Antibody variants against Micromonospora flavin reductase

The target is flavin reductase from Micromonospora: MTTHGPVMPIWSCGGCGLPWPCTTRKRELRAEYADAPVSLALYLGGYLVQATEDMPWTPAGVLHRRFLGWARR

The starting antibody Fv, numbered sequentially along each chain: VH: QVQLVQSGAEVKKPGASVKVSCKASGYTFTSQVIHWVRQAPGQGLEWMGYIDPDDGGTSYHQNFKDRVTMTRDTSISTAYMELSRLRSDDTAVYYCARVRISKRTLTLEEIWGQGTTVTVSS VL: DIVMSQSPSSLSASVGDRVTITCKSSQSLDDSPYGYSPSAWYQQKPGKSPKLLIYWLSNRASGVPDRFSGSGSGTDFTLTISSLQPEDFATYYCQQSDDEWTFGQGTKLEIK

Computed backbone of the complex, before any changes:
């Protein structure tokens, strides 16, 4: 269990105050899913769905980059 | 009441190390990260990184990554920032800070320590 | 790293004046009109710790007078003091928290 989870509906990290996913959470997820990029995308995609419901005013491309764009590497 | 109380002023020579403490009270120490920020005389604020007191995990700014070590002792609710291989331009006031987000009110609160002056001189 | 470029570096004004300080980020911060945009403003008086004034673009921190307001979008952010008071003599910093914390260089506000 991470202390770097999202505080919904604002989507700030409860552990550090940075927007979720924060730098620490990204590092944790890269380590946890090191050889499992599809599983990581499914994990993040679940949160992205919730985020689009919480932030309907934010363009979908912006949210897609925020939640999934960093993970393509 | 929530507060962060830092250790006292330090005078160091170039090449030495300094370890600043930040003691938390009035909240659950492991629930929030502790950020470290410094300010050289007459200069602005420079973020150094944070430590998560729950597991000891850290995130360091690239500028300090090879010289800073952040630790904590949960038994005394205290975070530490150690800066090694000190130079005269490390002379600054060093602050710790904690951010809390209230889910109920959707508000953000910050508490800052009082600052610790570190002077590096020959 | 996201760079925050703040202007002006210093400013002199009289009690009662409307004061505007601006900050520009090197890349767009996550902005929304009702935003949880990760921008903030701090006040610092000599010898004191920074004090949070504005968080998430436009939210006033607890105890901050309503003469302080934050606004902006994209890369451009503004702190406004609507009627300057003698106690507002201080240095003001913008901050982004979208990728680590980065602060502007500061604006020293001097009261005439």
């Amino acid at each position: 269990m991470t202390t770097h989870g999202p505080v919904m509906p604002i989507w700030s990290c409860g552990g550090c105050g940075l927007p979720w996913p924060c730098t620490t959470r990204k590092r944790e997820l890269r380590a946890e899913y090191a050889d499992a990029p599809v599983s990581l995308a499914l994990y993040l995609g679940g949160y992205l769905v919730q985020a689009t419901e919480d932030m309907p005013w934010t363009p979908a491309g912006v949210l897609h980059r925020r939640f999934l764009g960093w993970a393509r590497r | 009441q929530v507060q962060l109380v830092q250790s006292g002023a330090e005078v160091k020579k170039p090449g030495a190390s300094v370890k600043v403490s930040c003691k938390a009270s009035g909240y659950t120490f492991t629930s929030q990260v502790i950020h470290w920020v410094r300010q050289a005389p007459g200069q602005g604020l420079e973020w150094m990184g944070y430590i998560d007191p729950d597991d000891g995990g850290t995130s360091y700014h690239q500028n300090f990554k090879d010289r800073v070590t952040m630790t904590r002792d949960t038994s005394i609710s205290t975070a530490y920032m150690e800066l090694s291989r000190l130079r005269s331009d490390d002379t600054a006031v060093y602050y710790c800070a904690r951010v809390r987000i209230s889910k109920r009110t959707l508000t953000l609160e910050e508490i800052w320590g009082q600052g610790t002056t570190v002077t590096v001189s020959s | 790293d996201i760079v925050m470029s703040q202007s002006p570096s210093s400013l002199s004004a009289s009690v009662g004046d409307r004061v505007t300080i601006t900050c520009k980020s090197s890349q767009s911060l996550d902005d929304s009109p009702y935003g949880y945009s990760p921008s903030a403003w701090y006040q610092q008086k000599p010898g004191k710790s920074p004090k949070l004034l504005i968080y998430w673009l436009s939210n006033r921190a607890s105890g901050v007078p309503d003469r302080f307001s934050g606004s902006g979008s994209g890369t451009d952010f503004t702190l406004t003091i609507s009627s300057l008071q003698p106690e507002d003599f201080a240095t003001y910093y913008c901050q982004q928290s979208d990728d680590e914390w980065t602060f502007g260089q500061g604006t020293k506000l001097e009261i005439k």

All structures and binding effects here are computed predictions, not measurements.

Does light-chain Y36L weaken or strengthen binding to the target? Neither; predicted binding is steady. In CDR-L1, tyrosine rests against target I10, and leucine does the same, suggesting that either hydrophobic side chain can serve. The parent sequence, meaning the best design so far, stays as it is.

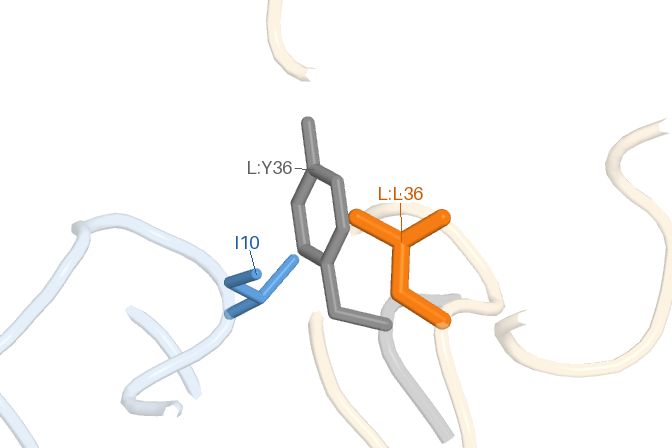
Light-chain Y36L beside target I10, with the old binder laid onto the new pose, the old side chain gray, the new one orange and the target blue. In every panel, a dashed line is a polar contact in that particular model; a bond that most other predictions lack is treated as absent in the text.

What would you expect from heavy-chain L106F + light-chain E100L? Expect weaker binding. In the parent sequence, heavy-chain L106 in CDR-H3 lies against target P9, while light-chain E100 in CDR-L3 only grazes target L18. The variant cannot be placed reliably on the target. Phenylalanine may be too bulky beside the proline, but neither swap is tried alone, so the cause stays open. Both are dropped.

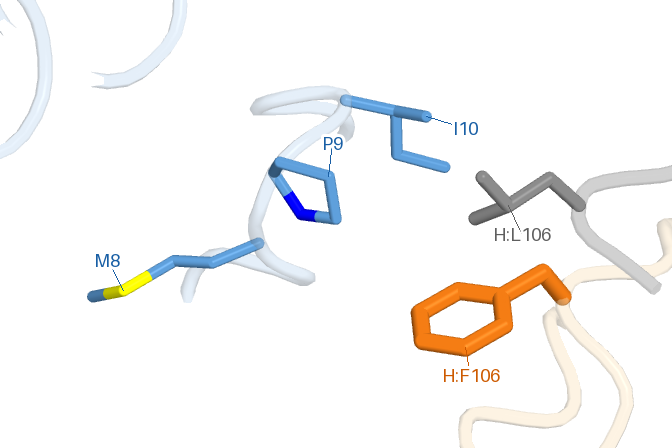
Heavy-chain L106F with target M8, P9 and I10.

What does light-chain W56Y do to the interaction? It loosens it, by prediction, and is not kept. This CDR-L2 tryptophan presses against target I10, whereas the tyrosine variant has an uncertain position on the target. A smaller, more polar ring may cover the isoleucine less well.

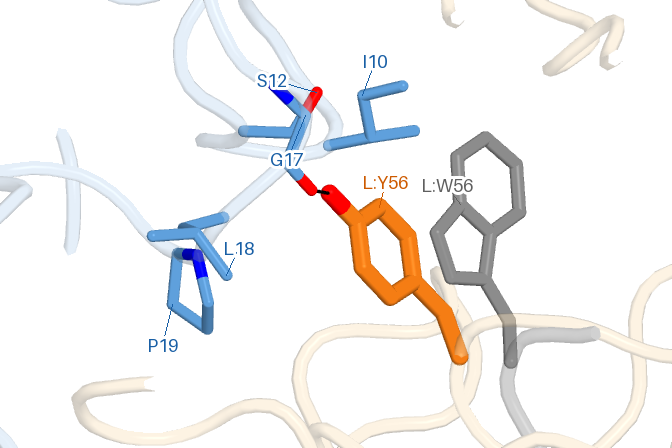
Light-chain W56Y with target I10, S12 and G17 to P19.

Will the target be bound less tightly after heavy-chain D54G? No, about equally tightly in the model. The CDR-H2 aspartate touches target T3, and glycine makes no consistent contact, so that touch seems to contribute little. The parent sequence keeps its aspartate.

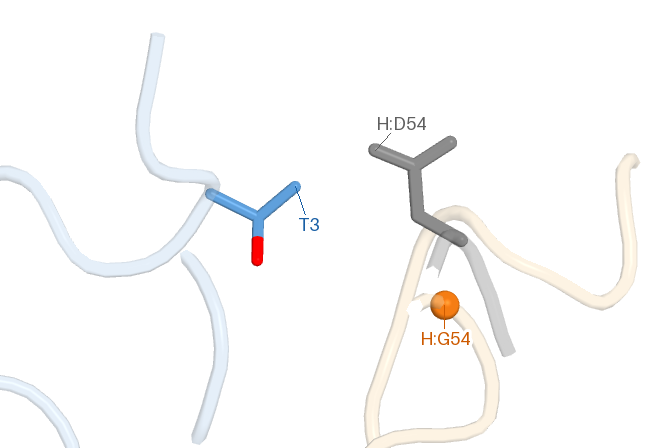
Heavy-chain D54G beside target T3.

True or false: compared with the parent sequence, heavy-chain Q32Y + light-chain W56Y changes binding very little? False; predicted binding deteriorates. Heavy-chain Q32 in CDR-H1 only brushes target G14 and G15, while light-chain W56 covers target I10. The new contacts are too uncertain to read. Since the light-chain swap already loses on its own, it could account for this result, and we can say only that the heavy-chain swap does not rescue it. Neither goes forward.

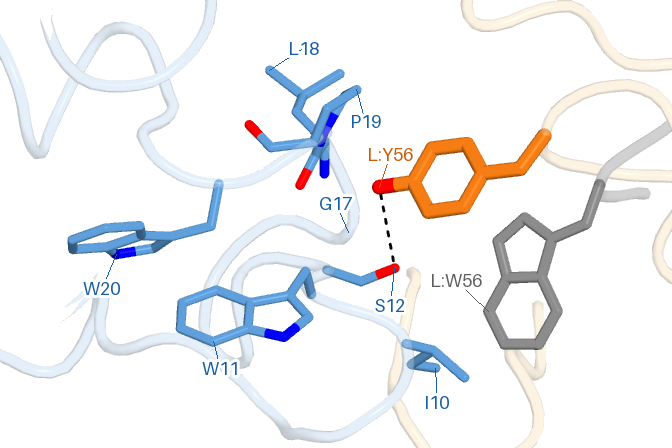
Light-chain W56Y with target I10 to S12 and G17 to W20.

Is the effect of light-chain W56Q on affinity enhancing, neutral, or detrimental? Detrimental, as computed. A flexible polar amide replaces the broad ring against target I10, and no dependable arrangement of the complex emerges. Taken with the tyrosine result, this suggests that the site needs a large hydrophobic face. Tryptophan stays.

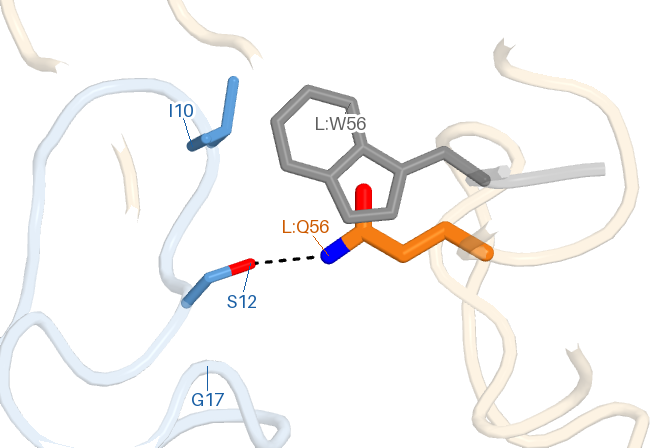
Light-chain W56Q with target I10, S12 and G17.

Does light-chain D98E weaken or strengthen binding? Neither; modelled binding holds steady. The CDR-L3 aspartate just reaches target P19, and glutamate, one carbon longer with the same charge, settles against it. A fuller contact evidently need not make a better design, and the parent sequence is unchanged.

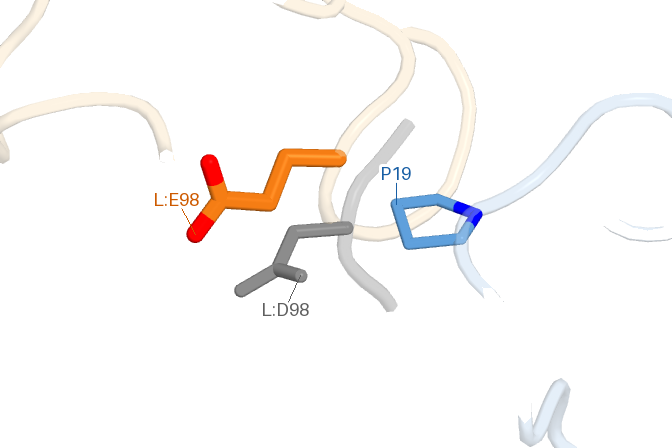
Light-chain D98E beside target P19.

What would you expect if we applied heavy-chain I101L? Expect weaker binding, most likely. The CDR-H3 isoleucine sits against target V7, and with leucine the model cannot say confidently how the partners meet. The two side chains share size and hydrophobicity but branch at different carbons, so shape probably matters, either for the contact or for the loop's conformation. Isoleucine is retained.

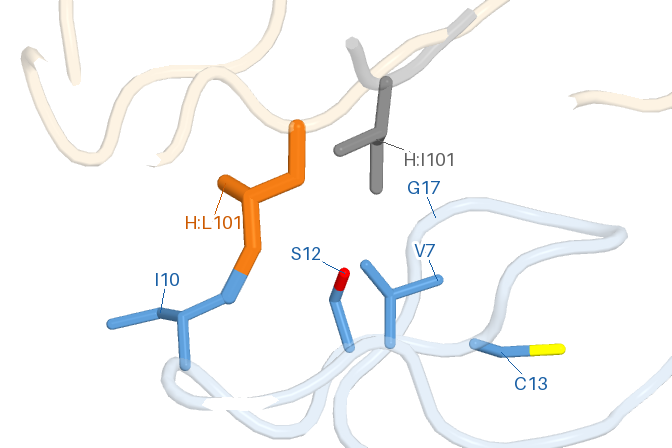
Heavy-chain I101L with target V7, I10, S12, C13 and G17.

What does heavy-chain V33A do to the interaction? It tightens the predicted interaction. In CDR-H1, both valine and alanine make a backbone-to-backbone hydrogen bond with target G15 and nestle against target C16. The differences lie elsewhere: heavy-chain H35 and W47 now meet target L18, heavy-chain S59 hydrogen-bonds to target T23, and heavy-chain D55 is no longer close to the like charge of target E28. The smaller side chain plausibly lets the surrounding surfaces fit together better. This variant becomes the parent sequence.

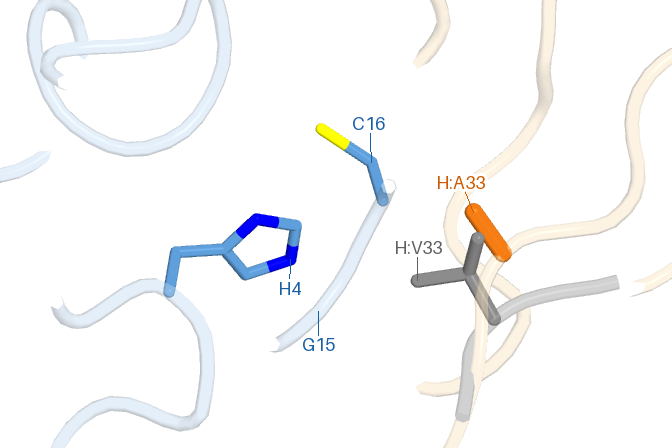
Heavy-chain V33A with target H4, G15 and C16.

Will the target be bound less tightly after heavy-chain H35V + light-chain W56I? Yes, far less tightly, the prediction says. Heavy-chain H35 in CDR-H1 hydrogen-bonds to the backbone of target C16 and leans on target L18, while light-chain W56 covers target I10. The variant's placement is unreliable, but valine's side chain cannot form that hydrogen bond, and isoleucine lacks tryptophan's broad face. Either loss could matter, and this round cannot apportion them. Both swaps are discarded.

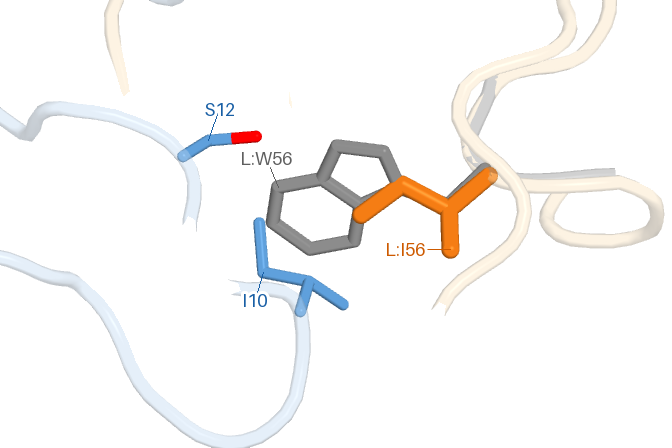
Light-chain W56I with target I10 and S12, the variant laid onto the earlier design's pose.

True or false: light-chain D30L changes binding very little? False; computed binding improves. The CDR-L1 aspartate touches target M55 and T58, hydrogen-bonds to that threonine and forms a salt bridge with target R66. Leucine keeps only the methionine contact. Elsewhere, heavy-chain D52 gains packing against target H4, and heavy-chain D55 is again near target E28. Perhaps leucine suits the nonpolar methionine better than a charge that must shed water, enough to outweigh the lost polar bonds. The swap joins the parent sequence.

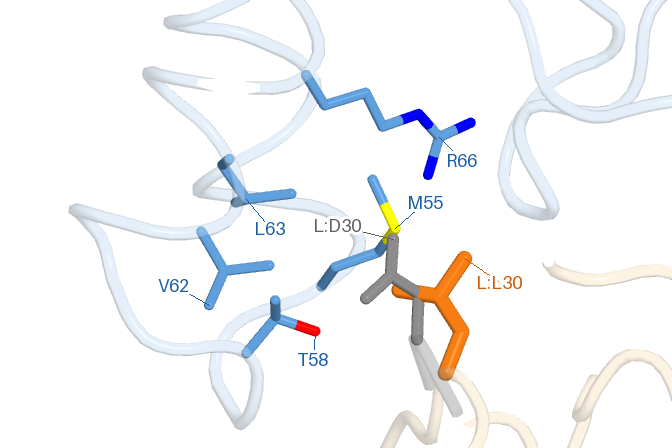
Light-chain D30L with target M55, T58, V62, L63 and R66.

How would you classify heavy-chain A33N: enhancing, neutral, or detrimental? Strongly detrimental to predicted affinity. Alanine fits against target C16 while its backbone bonds to target G15, and asparagine leaves the complex without a trustworthy geometry. With alanine ahead of both valine and asparagine, the likely reading is a tight space that tolerates polar bulk especially poorly. Alanine stays.

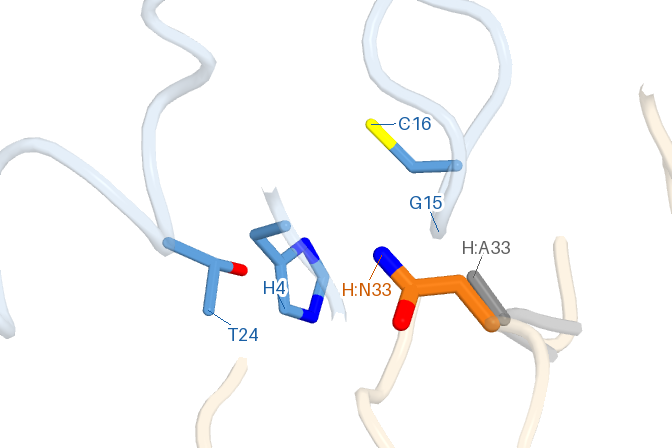
Heavy-chain A33N with target H4, G15, C16 and T24.

Does heavy-chain K103N weaken or strengthen binding? It strengthens it in the model. Lysine and asparagine at this CDR-H3 position both lie against target V7, so the contacts do not explain the gain. Removing a long, charged side chain from beside a hydrophobic residue might help. The swap is carried forward.

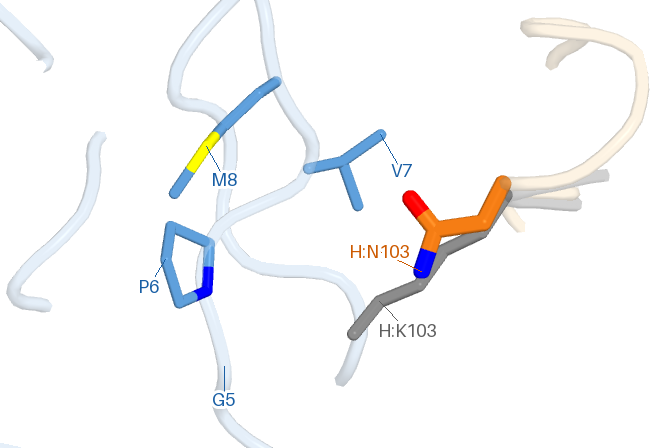
Heavy-chain K103N with target G5, P6, V7 and M8.

What would you expect from light-chain S32E? Expect much weaker binding. In CDR-L1, serine and glutamate alike only skim target D54 and W57, but neighboring light-chain D31 loses its packing against that tryptophan. An added negative charge near aspartates on both partners may push the loop out of position. Serine is kept.

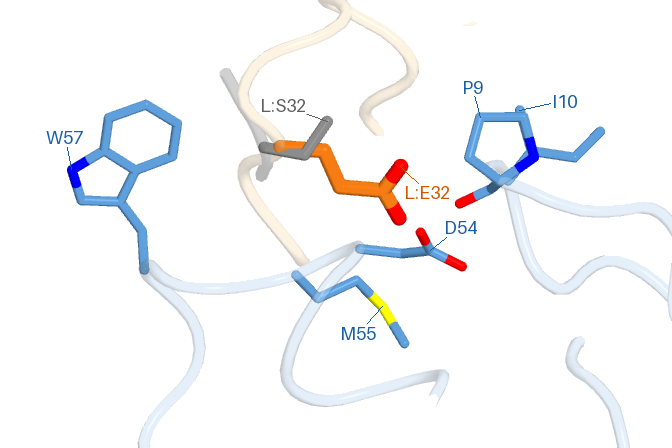
Light-chain S32E with target P9, I10, D54, M55 and W57.

What does heavy-chain D54K + light-chain W101Y do to the interaction? It is predicted to tighten it. Heavy-chain D54 has no consistent contact in the current parent sequence, whereas the longer lysine hydrogen-bonds to the backbone of target M1. In CDR-L3, light-chain W101 hardly reaches target L18, whereas tyrosine packs against it and hydrogen-bonds to the backbone of target C16. Heavy-chain H35 also gains packing with target C16, and heavy-chain W47 with target L18. Both new side chains can donate hydrogen bonds, which may suit exposed backbone, but neither can be credited alone. Both are kept.

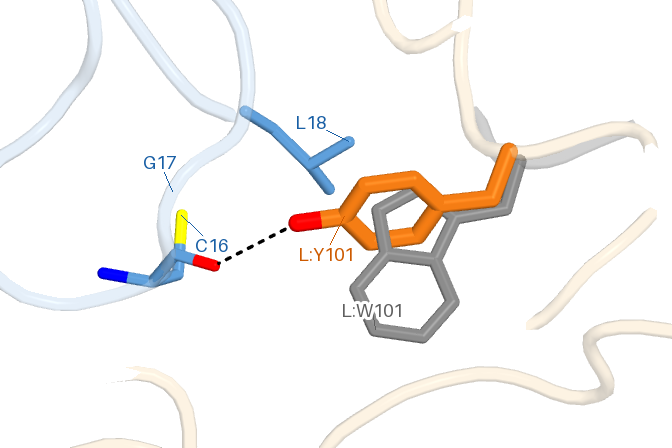
Light-chain W101Y with target C16, G17 and L18.

The best design overall carries heavy-chain V33A + D54K + K103N and light-chain D30L + W101Y, and is predicted to bind far better than the start: VH: QVQLVQSGAEVKKPGASVKVSCKASGYTFTSQAIHWVRQAPGQGLEWMGYIDPKDGGTSYHQNFKDRVTMTRDTSISTAYMELSRLRSDDTAVYYCARVRISNRTLTLEEIWGQGTTVTVSS VL: DIVMSQSPSSLSASVGDRVTITCKSSQSLLDSPYGYSPSAWYQQKPGKSPKLLIYWLSNRASGVPDRFSGSGSGTDFTLTISSLQPEDFATYYCQQSDDEYTFGQGTKLEIK

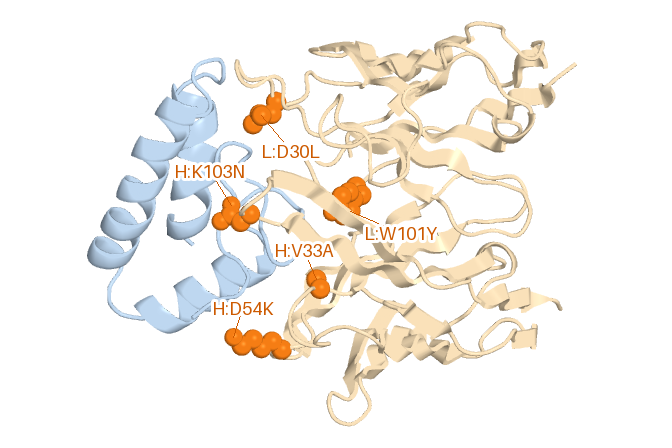
The whole final complex, with the target pale blue, the binder pale orange and side chains that differ from the start as orange spheres.

So what does this target want from a binder? Around target G15 to L18, the predictions favor a close fit with hydrogen bonds to the backbone: a small alanine at heavy-chain 33 and, on the evidence of paired swaps only, histidine at heavy-chain 35 and tyrosine at light-chain 101. Along target V7 to I10, they favor particular hydrophobic shapes, isoleucine at heavy-chain 101 and tryptophan at light-chain 56, with asparagine preferred to lysine at heavy-chain 103. Against target M55, they favor leucine at light-chain 30, even at the cost of a salt bridge. Heavy-chain Y50, D52, T58 and S59 supply further modelled hydrogen bonds but are never varied.

Light-chain 36 and 98 and heavy-chain 54 appear more forgiving, with lysine at the last able to reach the target's N-terminus. The predictions argue against polar bulk at heavy-chain 33, altered branching at heavy-chain 101, smaller side chains at light-chain 56, and glutamate at light-chain 32 beside target D54.